# Fitting a nanobody to ThiS

The bacterial thiamine biosynthesis protein ThiS posed a problem of mixed chemistry. At the site in question, helical leucines lay beside glutamates and a lysine, while neighboring loops and a strand exposed polar backbone. A binder had to cover the greasy surface without burying those charged and polar groups unpaired.

Target sequence: MVLKINGEEKNIYSSINLAELLLELEIVSPHCAVALNQEVVPSSKLKQTKIHDGDNVEIVHAVGGGL

Starting nanobody (VHH): QVQLQESGGGLVQAGGSLRLSCAASGNISSIDVMGWYRQAPGKERELVASIIDPDDTNYADSVKGRFTISRDNAKNTVYLQMNSLKPEDTAVYYCAALKIDPPDGDEYGFTPKIYWGQGTQVTVSS

Co-folded model of the target and the binder:
């Protein structure tokens, strides 16, 4: 599938939820949050929030602290 | 922290089978996702299989029906059973784990913690 991740199109081959996506993308952050199609996703729901072809994912990083 | 140790790689003829193991140690009580990735020479690393729960597994299309991921929580070990191996499966196989580590009182924010094993070579000869 192809997702838009922080404004860039990326090929995602096997991830079906946001938690797997973070692993596939190898996200490194001292603190971040995830929005799916402009809605911020609670961290407790990342494993159960599915992704589909054409979804817009924003990973918002904090510098030196939390959001 | 979490340490991951792969084992079970080796040389095998096409059509054969191997079982990879990934033992997790350290602070493992809240690992959210575990998976296997592979990287062939000159190619990008790709997801092979991932597991959240015994009923929540995912596979790359190239391995569906041939590979099975499973998890033994008592041993904190993830397995990849590889059947009907092809020369195209030749790669270094890496175990990976993700912890989602939300701070207290933050509904949306978290610290992703990702751990990688050292890799184990799988070579499938024709």
């Amino acid at each position: 599938m192809v997702l838009k991740i922080n404004g860039e199109e990326k090929n995602i081959y096997s991830s079906i939820n946001l938690a797997e996506l973070l692993l596939e993308l190898e996200i490194v952050s001292p603190h971040c949050a995830v929005a799916l199609n402009q809605e911020v996703v609670p961290s407790s729901k990342l494993k159960q929030t599915k992704i589909h072809d054409g979804d817009n994912v924003e990973i918002v990083h904090a510098v030196g602290g939390g959001l | 922290q979490v340490q991951l140790q792969e084992s079970g790689g080796g040389l095998v003829q096409a059509g054969g089978s191997l079982r990879l193991s990934c033992a997790a140690s350290g602070n493992i009580s809240s690992i959210d996702v575990m998976g296997w990735y592979r990287q062939a020479p000159g190619k990008e690393r790709e997801l092979v299989a991932s597991i959240i729960d015994p009923d929540d597994t995912n596979y790359a299309d190239s391995v569906k029906g041939r590979f099975t991921i499973s998890r033994d929580n008592a041993k904190n070990t993830v397995y990849l059973q590889m059947n009907s191996l092809k020369p195209e499966d030749t790669a270094v196989y890496y175990c990976a784990a993700l912890k989602i580590d939300p701070p207290d009182g933050d509904e949306y924010g978290f610290t992703p913690k990702i751990y990688w094993g050292q890799g184990t070579q799988v070579t499938v000869s024709s």

All structures and effects on binding described here came from a structure prediction model, not from experiments. Residues were numbered sequentially along each chain, without an antibody numbering scheme.

In the starting complex, the binder's long CDR3 loop reached across the target's strand and loops. CDR1, CDR2 and part of the framework met the helical stretch around target E20 and L23. Each variant was made from, and compared with, the best design so far, called the incumbent.

## 1. Y59T

Binder Y59, in CDR2, only grazed target S14. Replacing it with threonine was predicted to be neutral, and the starting design remained the incumbent. T59 had no stable partner, suggesting that the aromatic ring had contributed little.

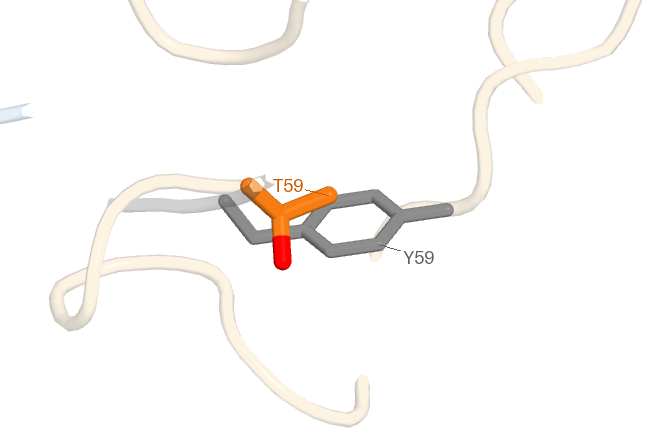
Y59T is shown with the old side chain gray and the new one orange; target residues, blue in close-ups, are too distant to appear here. Dashes in these pictures mark polar contacts in a single prediction; the description keeps to bonds found in a majority of the models.

## 2. D32S, S50G, F110M, T111Y

Binder D32 formed a salt bridge with target K47, S50 hydrogen-bonded to target E20, and T111 bonded to the backbone of target P30. Binder F110 nestled among target L22, C32, A33, V34, S43 and L46. Predicted affinity fell, and the variant was dropped.

The salt bridge and both hydrogen bonds disappeared, although Y111 lay against target P30 and H31. M110 kept a backbone bond to target C32 but lost L22 and A33. Poorer pocket filling or the missing polar bonds could have been responsible.

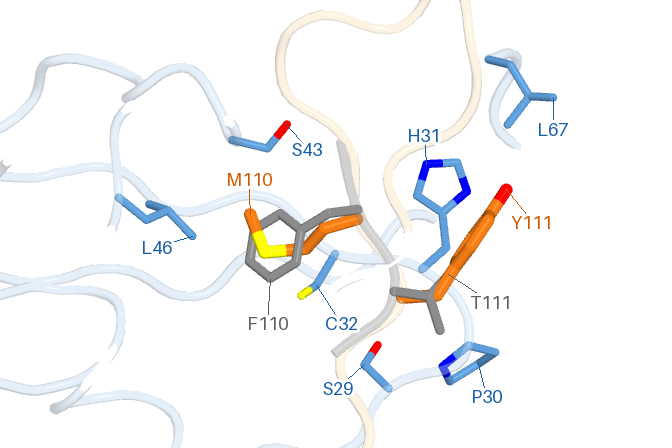
F110M and T111Y are shown with target P30, H31, C32, S43 and L46.

## 3. A97I, D106E, E107L, Y108R

In CDR3, A97 brushed target L23, D106 hydrogen-bonded to target H31, the E107 backbone bonded to target S43, and Y108 covered target V40, V41 and P42. The combination was computed to be strongly unfavorable and was discarded.

The model could not place this binder reliably, leaving no new contacts to interpret. Putting a charged arginine on a nonpolar patch was one plausible cost, but no mutation could be singled out.

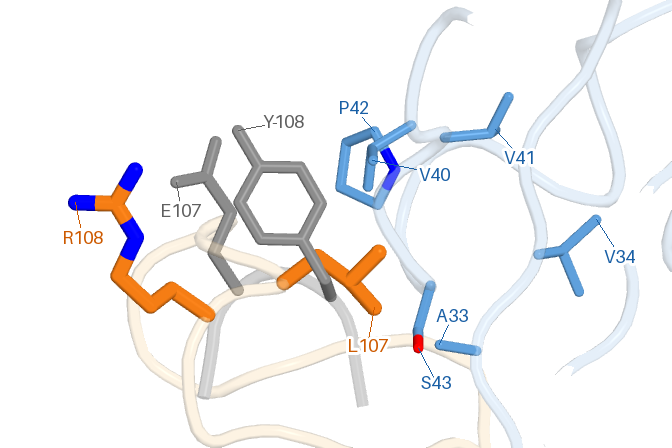
E107L and Y108R are shown with target V40, V41, P42 and S43.

## 4. P103I

Binder P103, in CDR3, rested against target H31. With isoleucine there, predicted affinity rose, and this variant became the incumbent.

I103 touched the same histidine, while binder P112 lost contact with target S29. The contacts did not explain the gain. A branched side chain may have covered the histidine ring better, or removing proline may have relaxed the loop.

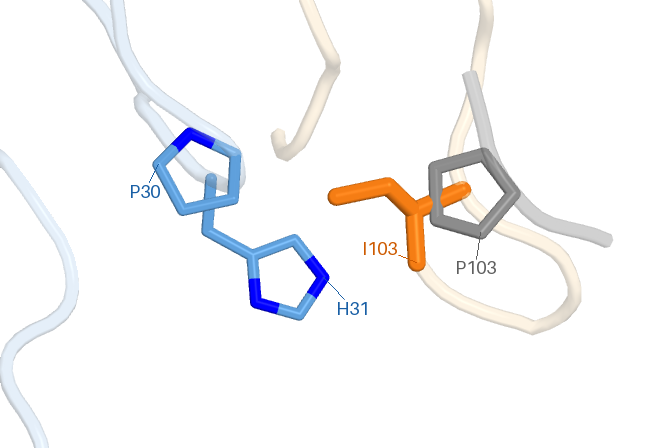
P103I is shown beside target P30 and H31.

## 5. D32Y, S50R, A96Q, Y108M

Binder D32 paired with target K47, S50 bonded to target E20, A96 touched target L23, and Y108 spanned target V40 to P42. By the model, this variant was less likely to bind, so the incumbent stayed.

Y32 touched target K47 without a salt bridge, and R50 left target E20 for S14, L23 and E24. Q96 still met target L23, but M108 lost target V41. The long arginine's new contacts apparently did not offset the combined losses.

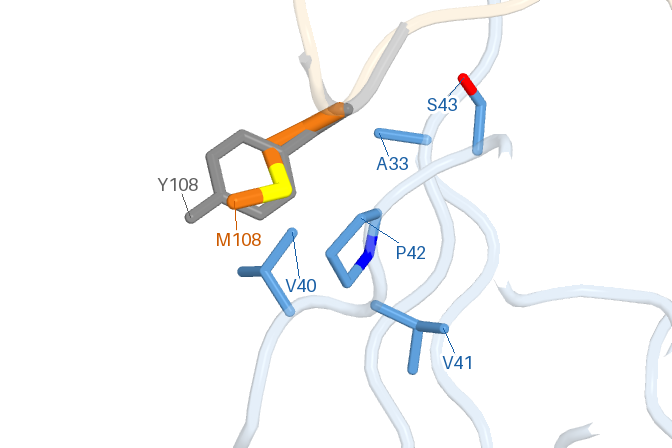
Y108M is shown with target A33, V40, V41, P42 and S43.

## 6. A96M, F110L

At the base of CDR3, A96 touched target L23, while F110 filled the pocket around target C32. The pair was predicted to be deleterious and was not kept.

M96 retained its partner, but L110 no longer reached target L22, A33 or V34. Like methionine earlier, leucine probably filled the pocket less well than a broad aromatic ring. Added bulk at position 96 could also have mattered, since binder Y37 lost packing against target L23 and E24.

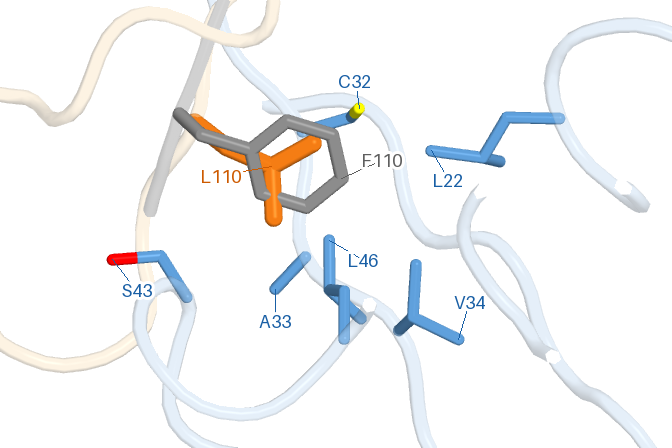
F110L is shown among target L22, C32, A33, V34, S43 and L46.

## 7. L98W, G109Q

In CDR3, L98 leaned on target A19, and G109 skimmed target C32 and S43. Predicted affinity fell sharply, and both mutations were set aside.

W98 met target L22 and L23 instead, Q109 made only glancing contacts, and binder S50 lost its hydrogen bond to target E20. The large indole may have shifted the surrounding interface, though its effect was not isolated.

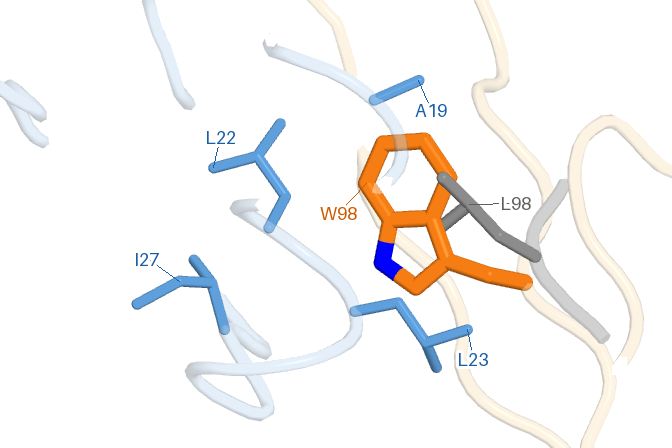
L98W is shown with target A19, L22, L23 and I27.

## 8. G109L

Binder G109 lay just within reach of target C32 and S43. Leucine here was predicted to be neutral and was not adopted.

L109 found target L67 at the chain's end, while binder contacts with target S14 and E20 thinned. The position evidently had room for a side chain, which made L98W the likelier cause of the previous result.

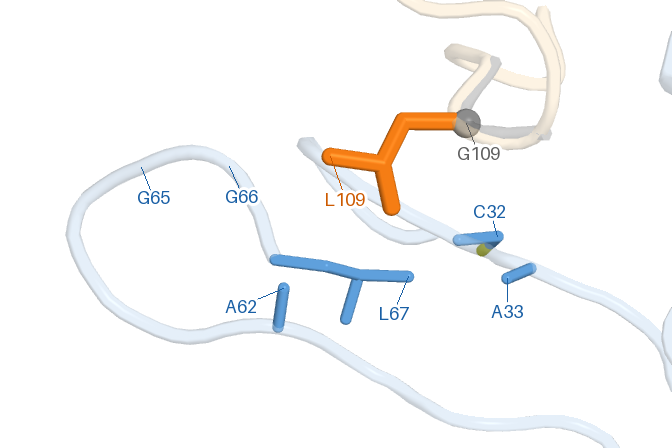
G109L is shown with target C32, A33, A62 and L67.

## 9. I52F, P102R, G109A, F110T

Binder I52, in CDR2, touched target K47. In CDR3, P102 grazed target S43, G109 grazed target C32 and S43, and F110 occupied its pocket. This set was computed to be highly unfavorable, leaving the incumbent in place.

F52 contacted target E20, R102 bonded to target S43, and A109 touched little. T110 made backbone bonds to target H31 and C32 but packed against C32 alone. A small polar residue probably left the pocket underfilled, although the other mutations may have contributed.

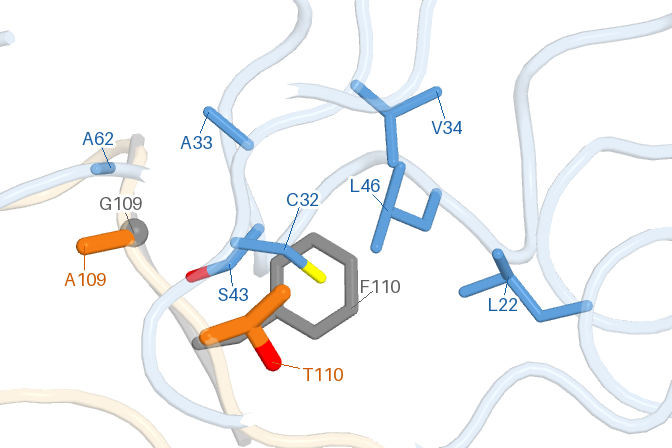
F110T and G109A are shown with target L22, C32, A33, V34, S43 and L46.

## 10. V33W, S50K, P102W, E107R

Binder V33, in CDR1, lightly touched target A19 and E20, and S50 bonded to that glutamate. Binder P102 brushed target S43, which the E107 backbone held through hydrogen bonds. The variant was far less likely to bind, by the model, and was rejected.

No dependable arrangement of the complex emerged. Crowding by four larger side chains was possible, but the cause remained unknown.

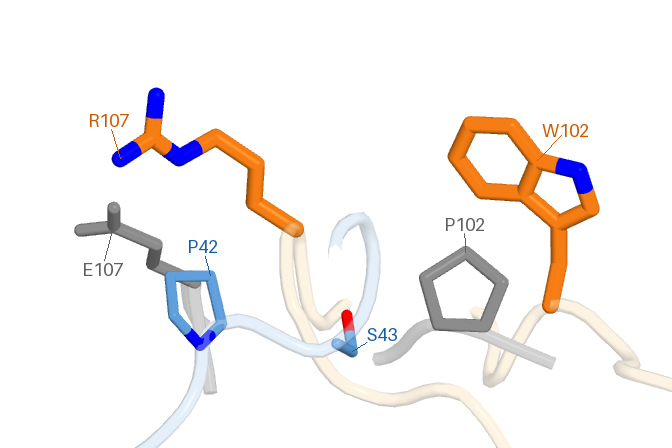
E107R and P102W are laid onto the earlier design's pose, beside target P42 and S43.

## 11. D53S

Binder D53, in CDR2, had no persistent contact with ThiS. Predicted affinity hardly moved with serine, and the incumbent stood. S53 also lacked a partner, so the charge seemed to matter little in this setting.

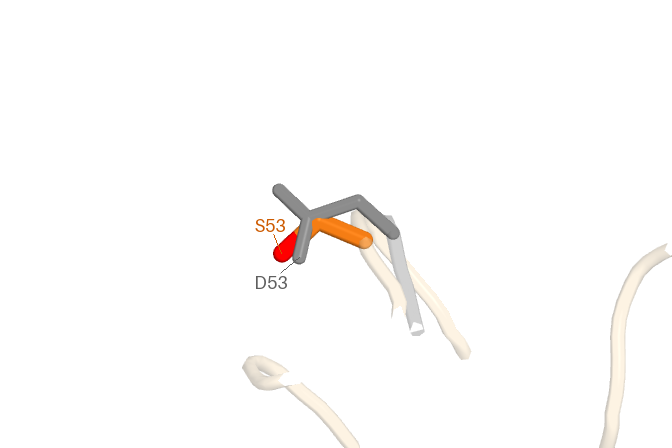
D53S is shown with no target residue near enough to draw.

## 12. I28T

Binder I28, in CDR1, did not steadily engage the target. Threonine was predicted to be neutral and was not retained. T28 likewise stayed off the interface, and the gains and losses elsewhere apparently balanced.

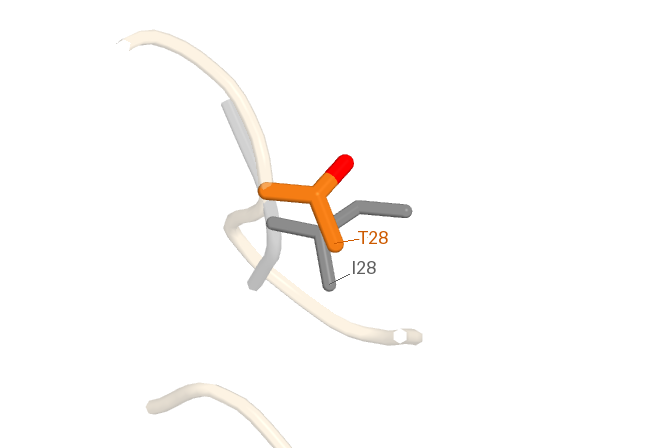
I28T is shown without any target residue in drawing range.

## 13. D32T

Binder D32, in CDR1, both lay against target K47 and paired with its charge. The mutation was computed to be neither favorable nor unfavorable, so aspartate stayed.

T32 preserved the packing but lost the salt bridge. That bridge therefore seemed dispensable, perhaps because water competed for both charges, and its loss alone probably did not explain variants 2 and 5.

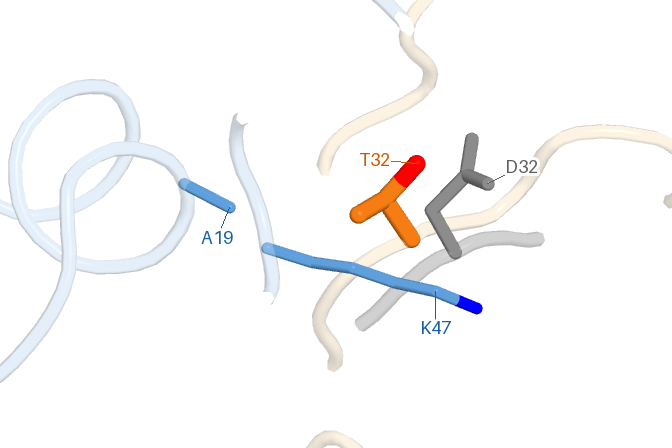
D32T is shown with target A19 and K47.

## 14. N58G, P112V

Binder N58, in CDR2, hydrogen-bonded to target E20 and the S14 backbone, and touched target I16. In CDR3, P112 rested on target I27 and C32. Together the mutations were predicted to be beneficial, and both joined P103I in the incumbent.

V112 lay along target I27, V28 and S29 and made a backbone hydrogen bond with S29. Valine has the amide hydrogen that proline lacks, but a backbone bond between these positions had also appeared with proline in variants 2 and 6. G58 kept only faint contacts, while binder D56 gained a bond to target N17. Either loop may have settled better.

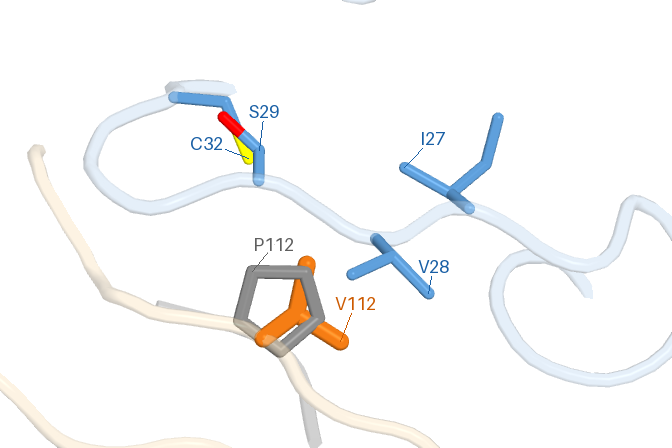
P112V is shown with target I27, V28, S29 and C32.

## 15. E107P, G109L

Binder E107 held target S43 through its backbone, and G109 skirted target H31, C32, A33 and S43. By the model, binding was about as likely as before, and neither mutation was kept.

P107 preserved the backbone bonds, suggesting that the glutamate side chain was unnecessary. L109 touched the target only lightly. Binder D56 gained a salt bridge to target K50, while binder D106 lost its bond to target H31.

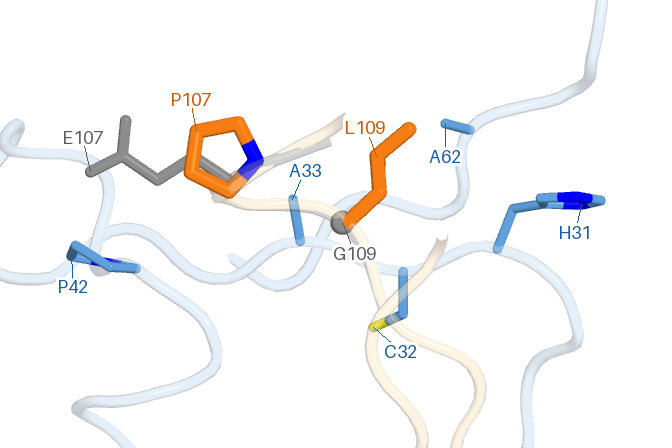
G109L and E107P are shown with target H31, C32, A33, P42 and A62.

## 16. P54E

Binder P54, in CDR2, had no regular partner on the target. Glutamate was predicted to be neutral, and the incumbent was unchanged. E54 found no partner either, which probably explained why the added charge had little effect.

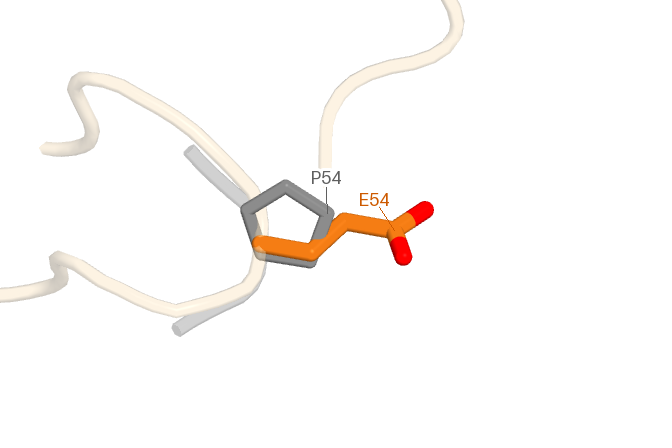
P54E is shown with no target residue close enough to include.

## 17. D56N, G109E

Binder D56, in CDR2, bonded to target N17 but sat near the like charge of target E20. Binder G109 loosely bordered target H31 and its neighbors. Predicted affinity stayed about level, and the pair was not carried forward.

N56 removed the repulsion but lost the bond. E109 hydrogen-bonded to target H31 as binder D106 let go of it. Both changes may have been even trades.

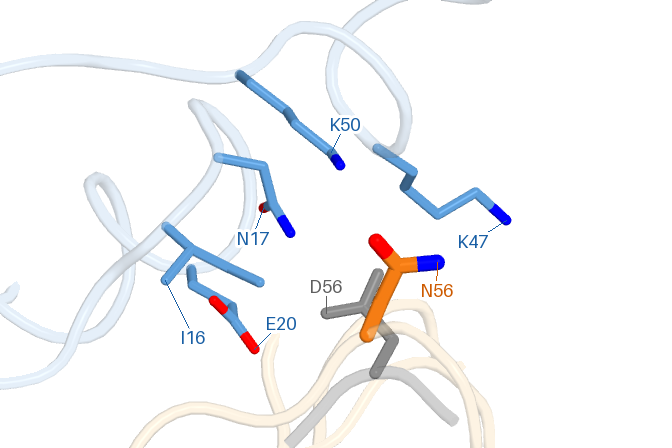
D56N is shown with target I16, N17, E20, K47 and K50.

## 18. M34V, I52T, D53S, P54E

Binder M34, in CDR1, grazed target L23. In CDR2, I52 contacted target E20 and K47, while D53 and P54 had no steady partners. The set was computed to be favorable, and the variant became the incumbent.

Binder V34 remained peripheral, T52 kept target E20, S53 hydrogen-bonded to target K47, and E54 brushed target K47 and Q48. Binder L47 and Y59 gained backbone bonds to target S14, and binder Y37 bonded to the backbone of target E24. Binder D56 lost both its bond to target N17 and its closeness to E20. Because D53S and P54E had each been neutral alone, the gain probably involved M34V, I52T or a joint resettling of CDR2.

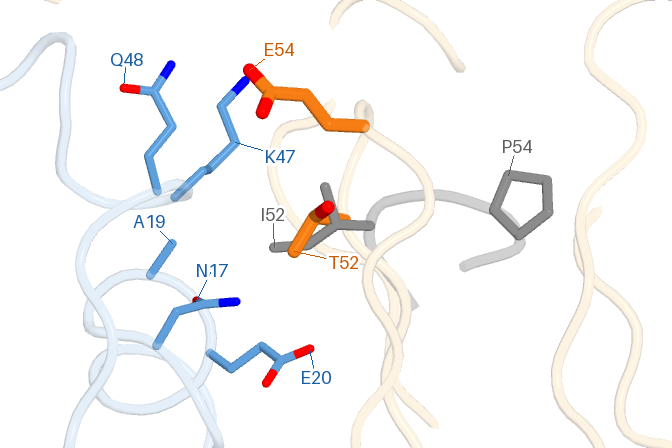
I52T and P54E are shown with target N17, A19, E20, K47 and Q48.

## The resulting design

Variant 18 was the overall best, with predicted affinity far above that of the start and a confidently modelled interface. It carried M34V, I52T, D53S, P54E, N58G, P103I and P112V.

Final sequence: QVQLQESGGGLVQAGGSLRLSCAASGNISSIDVVGWYRQAPGKERELVASITSEDDTGYADSVKGRFTISRDNAKNTVYLQMNSLKPEDTAVYYCAALKIDPIDGDEYGFTVKIYWGQGTQVTVSS

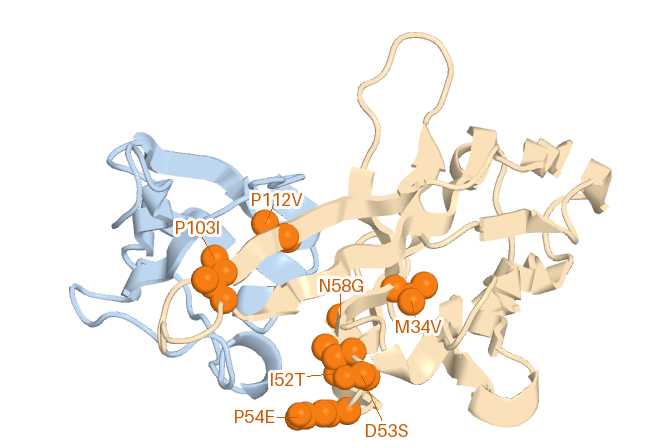
The whole final complex is shown with the target pale blue, the binder pale orange and side chains that differ from the start as orange spheres.

## What the predictions favored against ThiS

The predictions favored a CDR3 that combined nonpolar packing with backbone hydrogen bonds. Aromatic F110 filled the pocket between target L22, V34 and L46, and Y108 covered target V40 to P42. Every variant that replaced either ring fared worse, though always with other mutations present. Branched aliphatic residues suited binder position 103, against target H31, and probably 112, along target I27 to S29. Binder L98, I100 and I114 covered the target's leucines, while position 107 appeared to work through its backbone.

Around target E20 and K47, the favored CDR2 had small or polar residues: S50, T52, S53 and G58. In the framework, Y37 bonded to the backbone of the target helix, and R45 paired with target E26. Binder positions 28, 32, 59 and 109 tolerated some substitution.

The predictions argued against combinations that removed the two CDR3 rings, replaced binder S50, or put tryptophan at binder position 33 or 98.